# Changing a nanobody against a BrnT family toxin

The target, a BrnT family toxin: MSKARFEWDENKDVENREKHGVAFSLAQYAFADPHRVIAEDLAHSEGEQRYFCFGKVEGGILTVRFTYRSGVIRIFGAGYWRKGKAIYEHNN

The starting nanobody, numbered sequentially rather than by an antibody scheme: QLQLVESGGGLVQAGGSMRLSCAASGTIINYAMGWHRQAPGKQRELVARIGIGETEYDDSVKGRFTISRDNTKNTVYLQMNSLKVEDTAVYYCAAKRFVIYNKNRGDPEYWGQGTQVTVSS

Co-folded model of the target and the binder:
């Protein structure tokens, strides 16, 4: 049985905790929500496709910014953002 | 089916301003929205795109044009300032679904019929 693997930059994790109050270790649990919503980030057109995961965790509905790297989920941002919550609720 | 209707185009003098609107027949919350334009004899090109809250602009309009969306009104806007003759084109509203439910990638795109913008010197 394979399971999701996560990675992130430790400095970005520290920055995210400082700015948004969210550790990436918490953010990974948004992916465990069976009602999660995945969206493509179409506003950024660099060479690597970026995504959002909107998922429920204990603190509410979290928006997680991530990419895929060889089957691994690389988290680079997370927060409790109203726009992401709205998308989650609209789709559930 | 999502229908998109552009409005607000017309004739404007160079240096002037114009605001385009795009009214959608249904909810747009699950869609990235964009404006494209096609000048005579040229290919249709992206002008501006707005996702959840982040925006992207063609270099030729950066600093002059602003895209915005109002999901409660299912409407997208393009504010065009400091217009130039080379901005003359038919402007099209486009929607592309970005929400993916596991295997729902590649959902259809929708396009409006376009609105003419003519910038005179």
């Amino acid at each position: 049985m394979s399971k999701a693997r996560f990675e992130w930059d430790e400095n970005k994790d520290v920055e995210n905790r400082e700015k948004h109050g969210v550790a990436f270790s918490l953010a990974q649990y948004a992916f465990a929500d069976p009602h999660r919503v995945i969206a493509e980030d179409l506003a950024h057109s660099e060479g690597e496709q970026r995504y959002f995961c909107f998922g429920k965790v204990e603190g509410g509905i979290l928006t997680v910014r991530f990419t895929y790297r060889s089957g691994v989920i690389r988290i680079f941002g997370a927060g409790y953002w109203r726009k992401g919550k709205a998308i989650y609720e609209h789709n559930n | 089916q999502l229908q998109l209707v552009e409005s607000g185009g017309g004739l404007v003098q160079a240096g002037g301003s114009m605001r385009l609107s795009c009214a959608a027949s249904g909810t747009i919350i699950n869609y990235a929205m964009g404006w494209h334009r096609q000048a005579p004899g040229k290919q249709r090109e992206l002008v501006a795109r707005i996702g959840i809250g982040e925006t992207e602009y063609d270099d030729s309009v950066k600093g002059r044009f602003t895209i915005s969306r109002d999901n409660t009104k299912n409407t997208v806007y393009l504010q065009m300032n400091s217009l130039k003759v080379e901005d003359t084109a038919v402007y099209y509203c486009a929607a592309k679904r970005f929400v993916i439910y596991n295997k729902n990638r590649g959902d259809p795109e929708y396009w409006g019929q376009g609105t003419q913008v003519t910038v005179s010197s």

All structures and binding outcomes here are computed, not measured.

## Candidate 1: K96F, F98Y, V99W

Problem: Will the target be bound less tightly after K96F, F98Y and V99W?

Solution: Yes, far less tightly, by prediction. In the starting CDR3, K96 grazes target L42, V99 rests on target V37, and F98 lies against target A39, E40, L42 and I87, pairing backbones with E40. The candidate has no reliable pose. Crowding is plausible, but no single change can be blamed. The starting design remains the current lead.

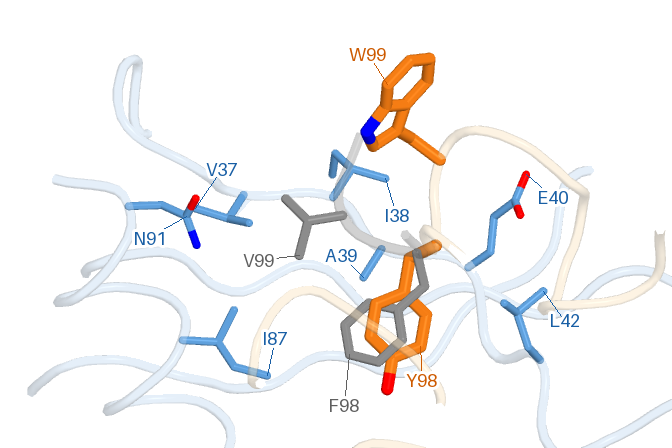
F98Y and V99W overlaid on the earlier pose, with old side chains gray, new ones orange, and target residues, including V37, E40 and L42, blue. Here and below, any dashes link polar atoms that lie close in one sampled model; the discussion ignores those that don't recur across predictions.

## Candidate 2: V99T

Problem: May I ask whether V99T is bad news for binding?

Solution: Yes, the prediction is very bad news, and the change is dropped. Threonine keeps valine's branched shape but replaces a methyl with a hydroxyl. No convincing complex emerges, which suggests that this CDR3 contact with target V37 depends on valine's nonpolar surface.

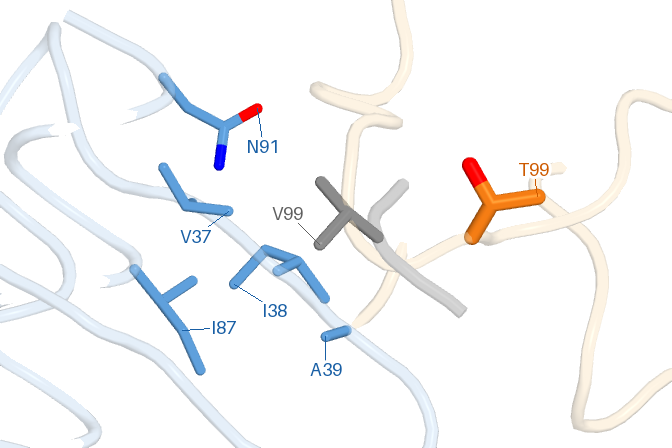
V99T beside target V37, I38 and A39.

## Candidate 3: F98I, I100L

Problem: Do F98I and I100L make this nanobody a weaker binder?

Solution: No, a stronger one, as modelled. Both CDR3 positions keep their backbone hydrogen bonds, 98 to target E40 and 100 to target I38. I98 still touches target E40 and L42 but gives up A39 and I87, while L100 reaches target Y51 as well as E40. The aliphatic pair may fit better along this target strand, though neither change is tested alone. This becomes the current lead.

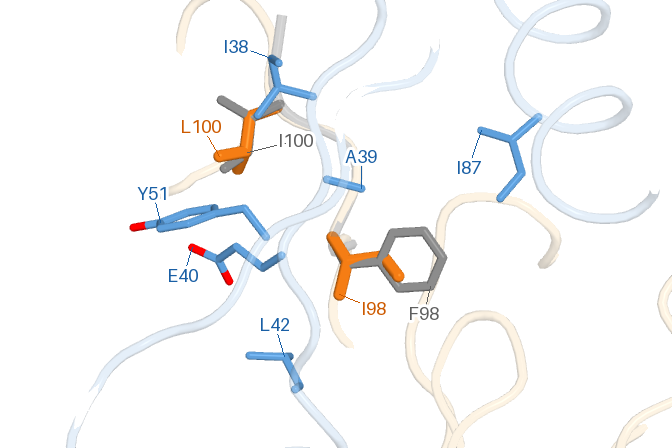
F98I and I100L with target I38, E40, L42 and Y51.

## Candidate 4: V99N

Problem: Will the toxin be held less tightly after V99N?

Solution: Yes, predicted binding is much weaker, so V99 stays. Asparagine brings a polar amide to the CDR3 position that meets target V37, and the nanobody cannot be placed with confidence. As with threonine, lost hydrophobic packing is a likely cause.

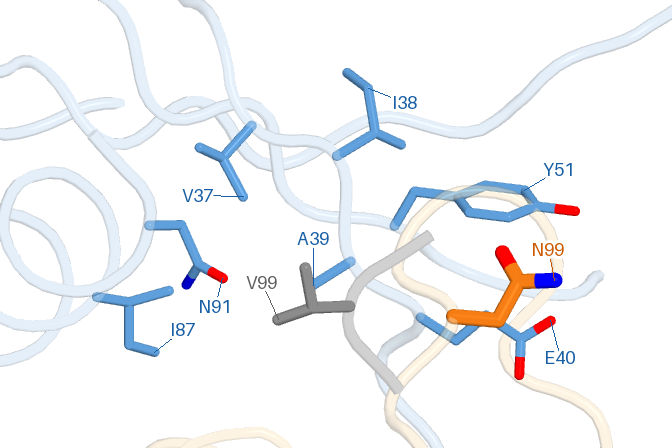
V99N overlaid on the earlier pose, near target V37, I38 and A39.

## Candidate 5: T27E

Problem: Is T27E bad news for binding?

Solution: No, it is predicted to be neither good nor bad. In CDR1, T27 leans on target H90, and glutamate keeps that contact while adding a hydrogen bond to it. The new bond may only repay the cost of taking both groups away from water. The current lead keeps T27.

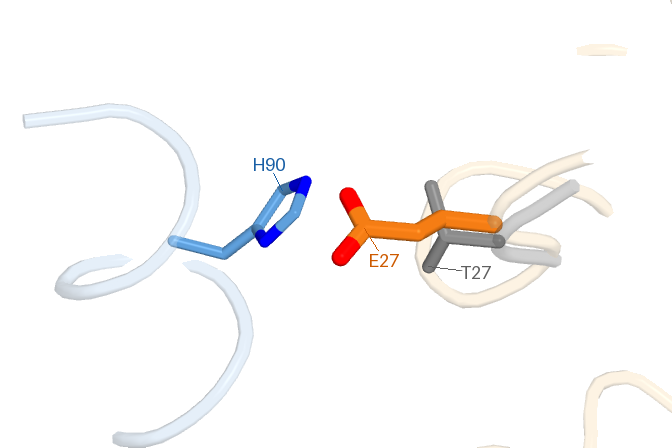
T27E next to target H90.

## Candidate 6: I98T, L100Y

Problem: Do I98T and L100Y make the nanobody a weaker binder?

Solution: Yes, far weaker in the prediction, and both are discarded. I98 and L100 pair with the target's backbone and between them cover its E40, L42 and Y51. Threonine and tyrosine could make the same backbone bonds, yet no dependable pose results. Polarity at 98, bulk at 100, or both may be responsible.

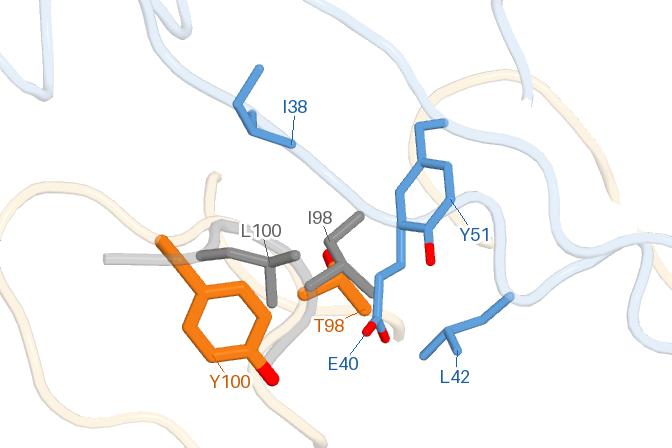
I98T and L100Y with target I38, E40, L42 and Y51.

## Candidate 7: A32F, I98M

Problem: Will the target be bound less tightly after A32F and I98M?

Solution: Yes, computed binding falls sharply, and the current lead stands. A32 in CDR1 and I98 in CDR3 both touch target L42. A phenyl ring and a longer, flexible methionine might overfill that shared space, but there is no trustworthy pose to confirm it.

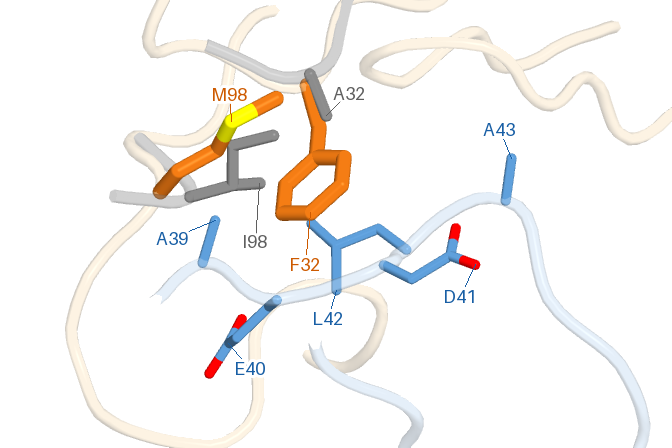
A32F and I98M overlaid on the earlier pose, near target E40 and L42.

## Candidate 8: E54L, K96I

Problem: May I ask whether E54L and K96I are bad news for binding?

Solution: Yes, very bad news, as modelled, and neither is kept. In the current lead, E54 of CDR2 sits near the like charge of target D41 but forms a salt bridge with target R65, while K96 of CDR3 rests on target L42. The candidate finds no clear pose. Losing the bridge may outweigh relieving the repulsion, although K96I could also be at fault.

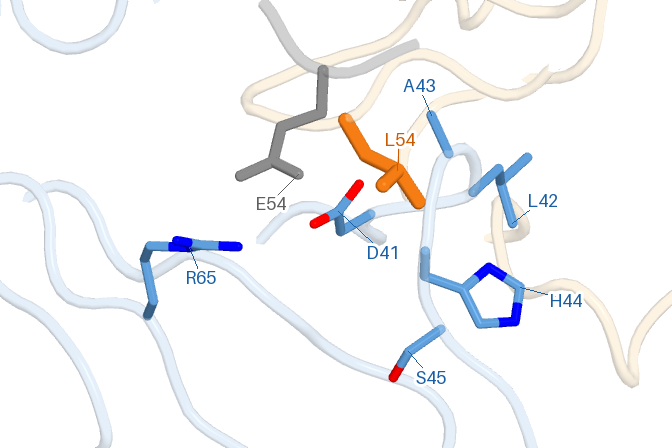
E54L overlaid on the earlier pose, near target D41, L42 and R65.

## Candidate 9: I52L

Problem: Does I52L make this a weaker binder of the toxin?

Solution: Yes, it is predicted to be weaker, and the current lead is unchanged. I52 in CDR2 nestles against target F52, F54, K83 and I87. Leucine retains the aromatic contacts and I87, but trades packing against K83 for a backbone hydrogen bond to it. Moving the side chain's branch may loosen the fit in this setting.

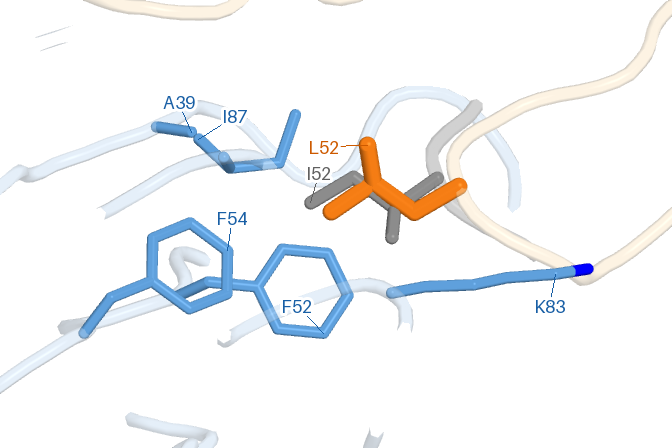
I52L among target F52, F54, K83 and I87.

## Candidate 10: E54V, K96W, I98Y

Problem: Will the target be bound less tightly after E54V, K96W and I98Y?

Solution: Yes, much less tightly, by prediction, so all are dropped. Valine cannot form E54's salt bridge to target R65, and large rings replace two CDR3 residues that touch target L42. Either lost charge pairing or crowding could explain why no credible complex appears.

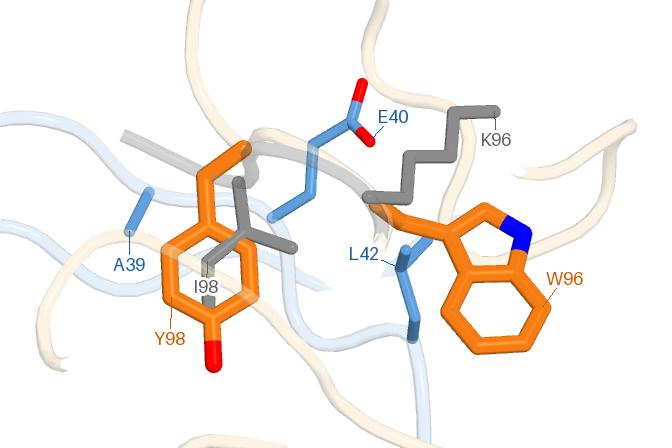
K96W and I98Y overlaid on the earlier pose, near target A39, E40 and L42.

## Candidate 11: R49Y

Problem: Would R49Y be bad news for binding?

Solution: Yes, the predicted loss is large, and R49 stays. This CDR2 arginine lies against target L42 and hydrogen-bonds to its backbone. With tyrosine the placement becomes uncertain, perhaps because a rigid ring cannot reproduce arginine's flexible reach.

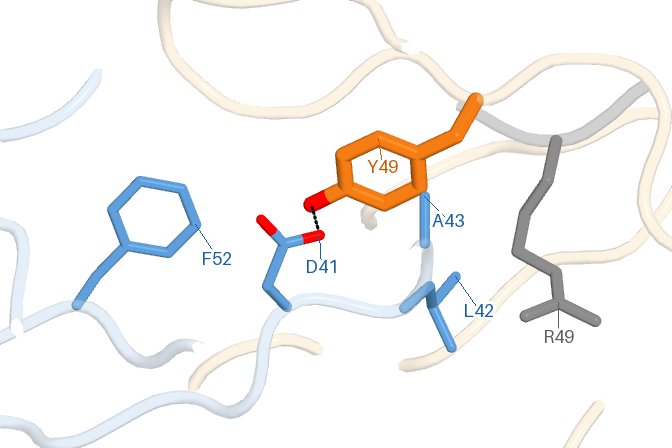
R49Y beside target D41, L42 and A43.

## Candidate 12: I52L, G53F, I98L

Problem: Do I52L, G53F and I98L make the nanobody a weaker binder?

Solution: No, a stronger one, according to the prediction. In CDR2, G53 only brushes target K83, whereas F53 packs against target F52, F54, T63 and K83. L52 keeps target F52, F54 and I87 but leaves K83. In CDR3, L98 retains its packing and backbone bond with target E40, while both it and K96 lose their packing on target L42.

Since I52L alone is unfavorable, the new ring on the target's aromatic patch is a plausible source of the gain, though I98L may contribute. All three changes enter the current lead.

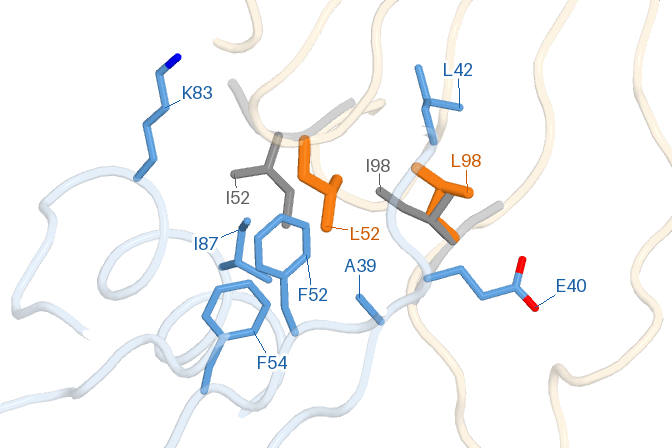
I52L and I98L with target E40, L42, F52, F54 and I87.

## Candidate 13: L52R

Problem: Will the toxin be held less tightly after L52R?

Solution: Yes, far less tightly, as computed, so L52 remains. This CDR2 leucine sits against target F52, F54 and I87, all nonpolar. Arginine yields no reliable pose, probably because burying a long, charged side chain there is costly.

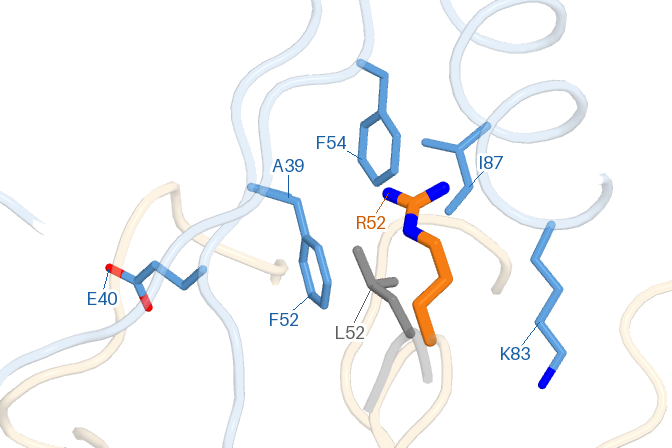
L52R overlaid on the earlier pose, near target F52, F54 and I87.

## Candidate 14: I50V, G51A, F53R

Problem: May I ask whether I50V, G51A and F53R are bad news for binding?

Solution: Yes, predicted binding suffers greatly, and none is adopted. In CDR2, I50 and G51 only skim target L42, while F53 covers target F52, F54, T63 and K83. Replacing that ring with a positive charge near K83 is the obvious suspect, but the other changes could reshape the loop, and the pose is too uncertain to tell.

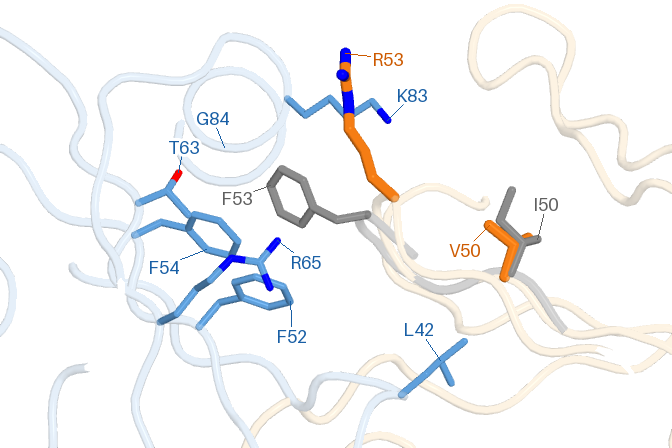
F53R and I50V overlaid on the earlier pose, near target L42, F52, F54 and K83.

## Candidate 15: R97A, L100F

Problem: Do R97A and L100F make this a weaker binder?

Solution: Yes, weaker in the model, and the current lead stands. In CDR3, R97 hardly reaches target N91, and alanine makes no lasting contact. F100 keeps the backbone bond to target I38 and packing on E40, but exchanges leucine's packing on target I38 and Y51 for A39. The ring may fit less well, though an effect of R97A cannot be excluded.

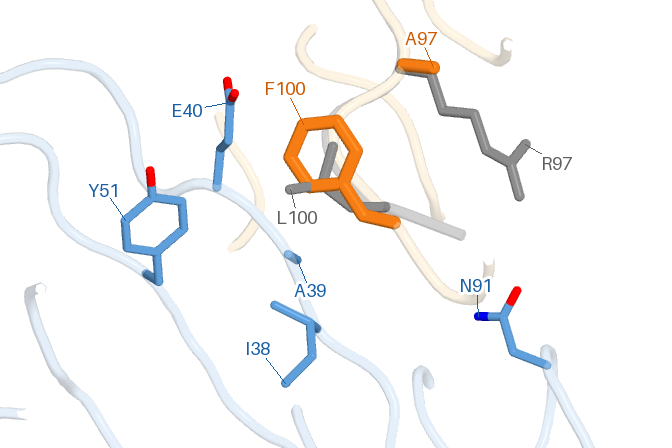
R97A and L100F with target I38, A39, E40, Y51 and N91.

## Candidate 16: Y101I

Problem: Will the target be bound less tightly after Y101I?

Solution: No, more tightly, by prediction. Although Y101 of CDR3 hydrogen-bonds to target N91 in the starting design, by now it has no stable target contact, and neither does isoleucine. Nearby, L100 loses its packing on target Y51. The contacts do not explain the gain. Y101I joins the current lead.

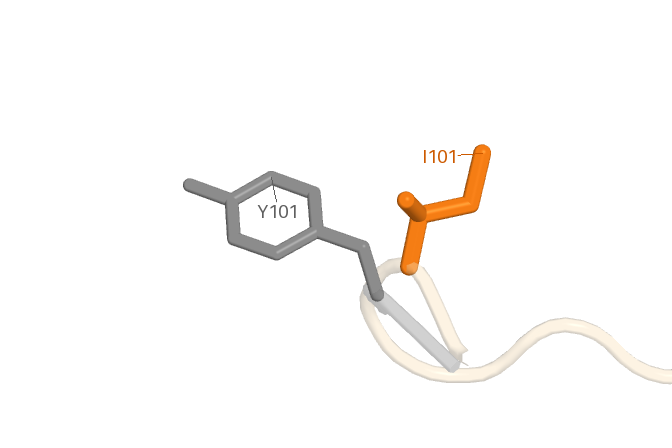
Y101I, with no target residue close enough to draw.

## Candidate 17: F53G, L98M

Problem: Are F53G and L98M bad news for binding?

Solution: Yes, very bad news in the prediction, and both are rejected. Glycine gives up F53's packing on target F52, F54 and T63 and only grazes K83, which binder L52 now contacts again. M98 keeps the backbone bond to target E40 but shifts its packing to L42, and binder V99 loses target A39. This supports the value of the F53 ring, although methionine may share the blame.

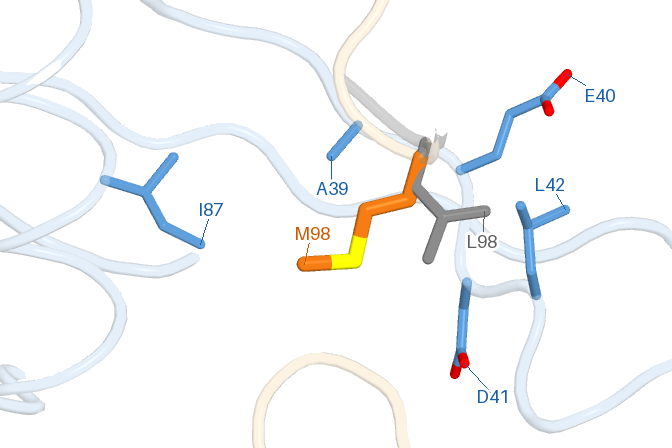
L98M beside target A39, E40 and L42.

## Candidate 18: V99A

Problem: Does V99A make the nanobody a weaker binder?

Solution: Yes, it is expected to be far weaker, so V99 stays. This CDR3 valine rests on target V37 and A39, and alanine leaves no convincing pose. Taken with threonine and asparagine, this suggests that the position needs both nonpolar character and enough bulk.

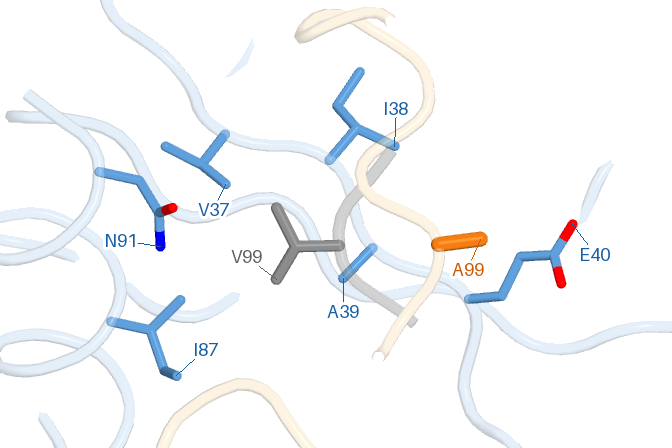
V99A beside target V37, I38 and A39.

## The final design and what the target wants

The best design is candidate 16, which carries I52L, G53F, F98L, I100L and Y101I relative to the start. Its predicted binding is far better than the starting nanobody's, and its interface is modelled with moderate confidence.

Final sequence: QLQLVESGGGLVQAGGSMRLSCAASGTIINYAMGWHRQAPGKQRELVARIGLFETEYDDSVKGRFTISRDNTKNTVYLQMNSLKVEDTAVYYCAAKRLVLINKNRGDPEYWGQGTQVTVSS

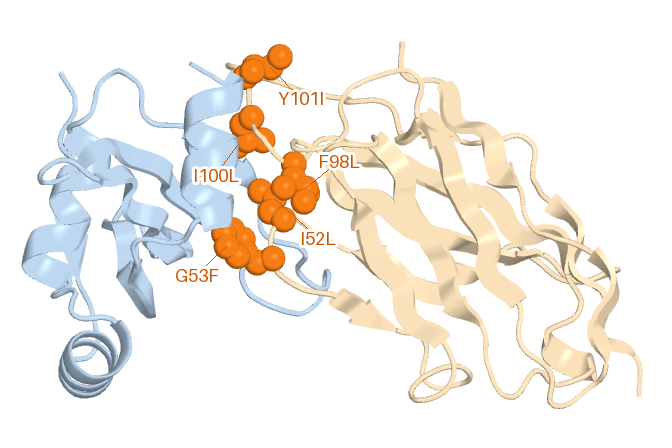
The whole final complex, with the target pale blue, the binder pale orange, and side chains that differ from the start as orange spheres.

The predictions favor a CDR3 that pairs backbones with target E40 and I38 through positions 98 and 100, with leucine at both in the best design. Between them, they favor valine at 99 against target V37 and A39. Isoleucine is preferred to tyrosine at 101, for no evident reason.

In CDR2, they favor leucine at 52 together with phenylalanine at 53, covering the hydrophobic patch around target F52 and F54. They also favor keeping R49 against target L42 and, less certainly, E54 paired with target R65. In CDR1, T27, I29 and N30 meet the target helix bearing A86, I87, H90 and N91, where an added hydrogen bond from 27 brings no predicted gain.

The clearest things to avoid are a polar or smaller residue at binder position 99, arginine at 52 and tyrosine at 49. Removing the ring at 53, or adding rings at 32, 96, 99 or 100, also fares poorly in the predictions, though only ever tested alongside other changes.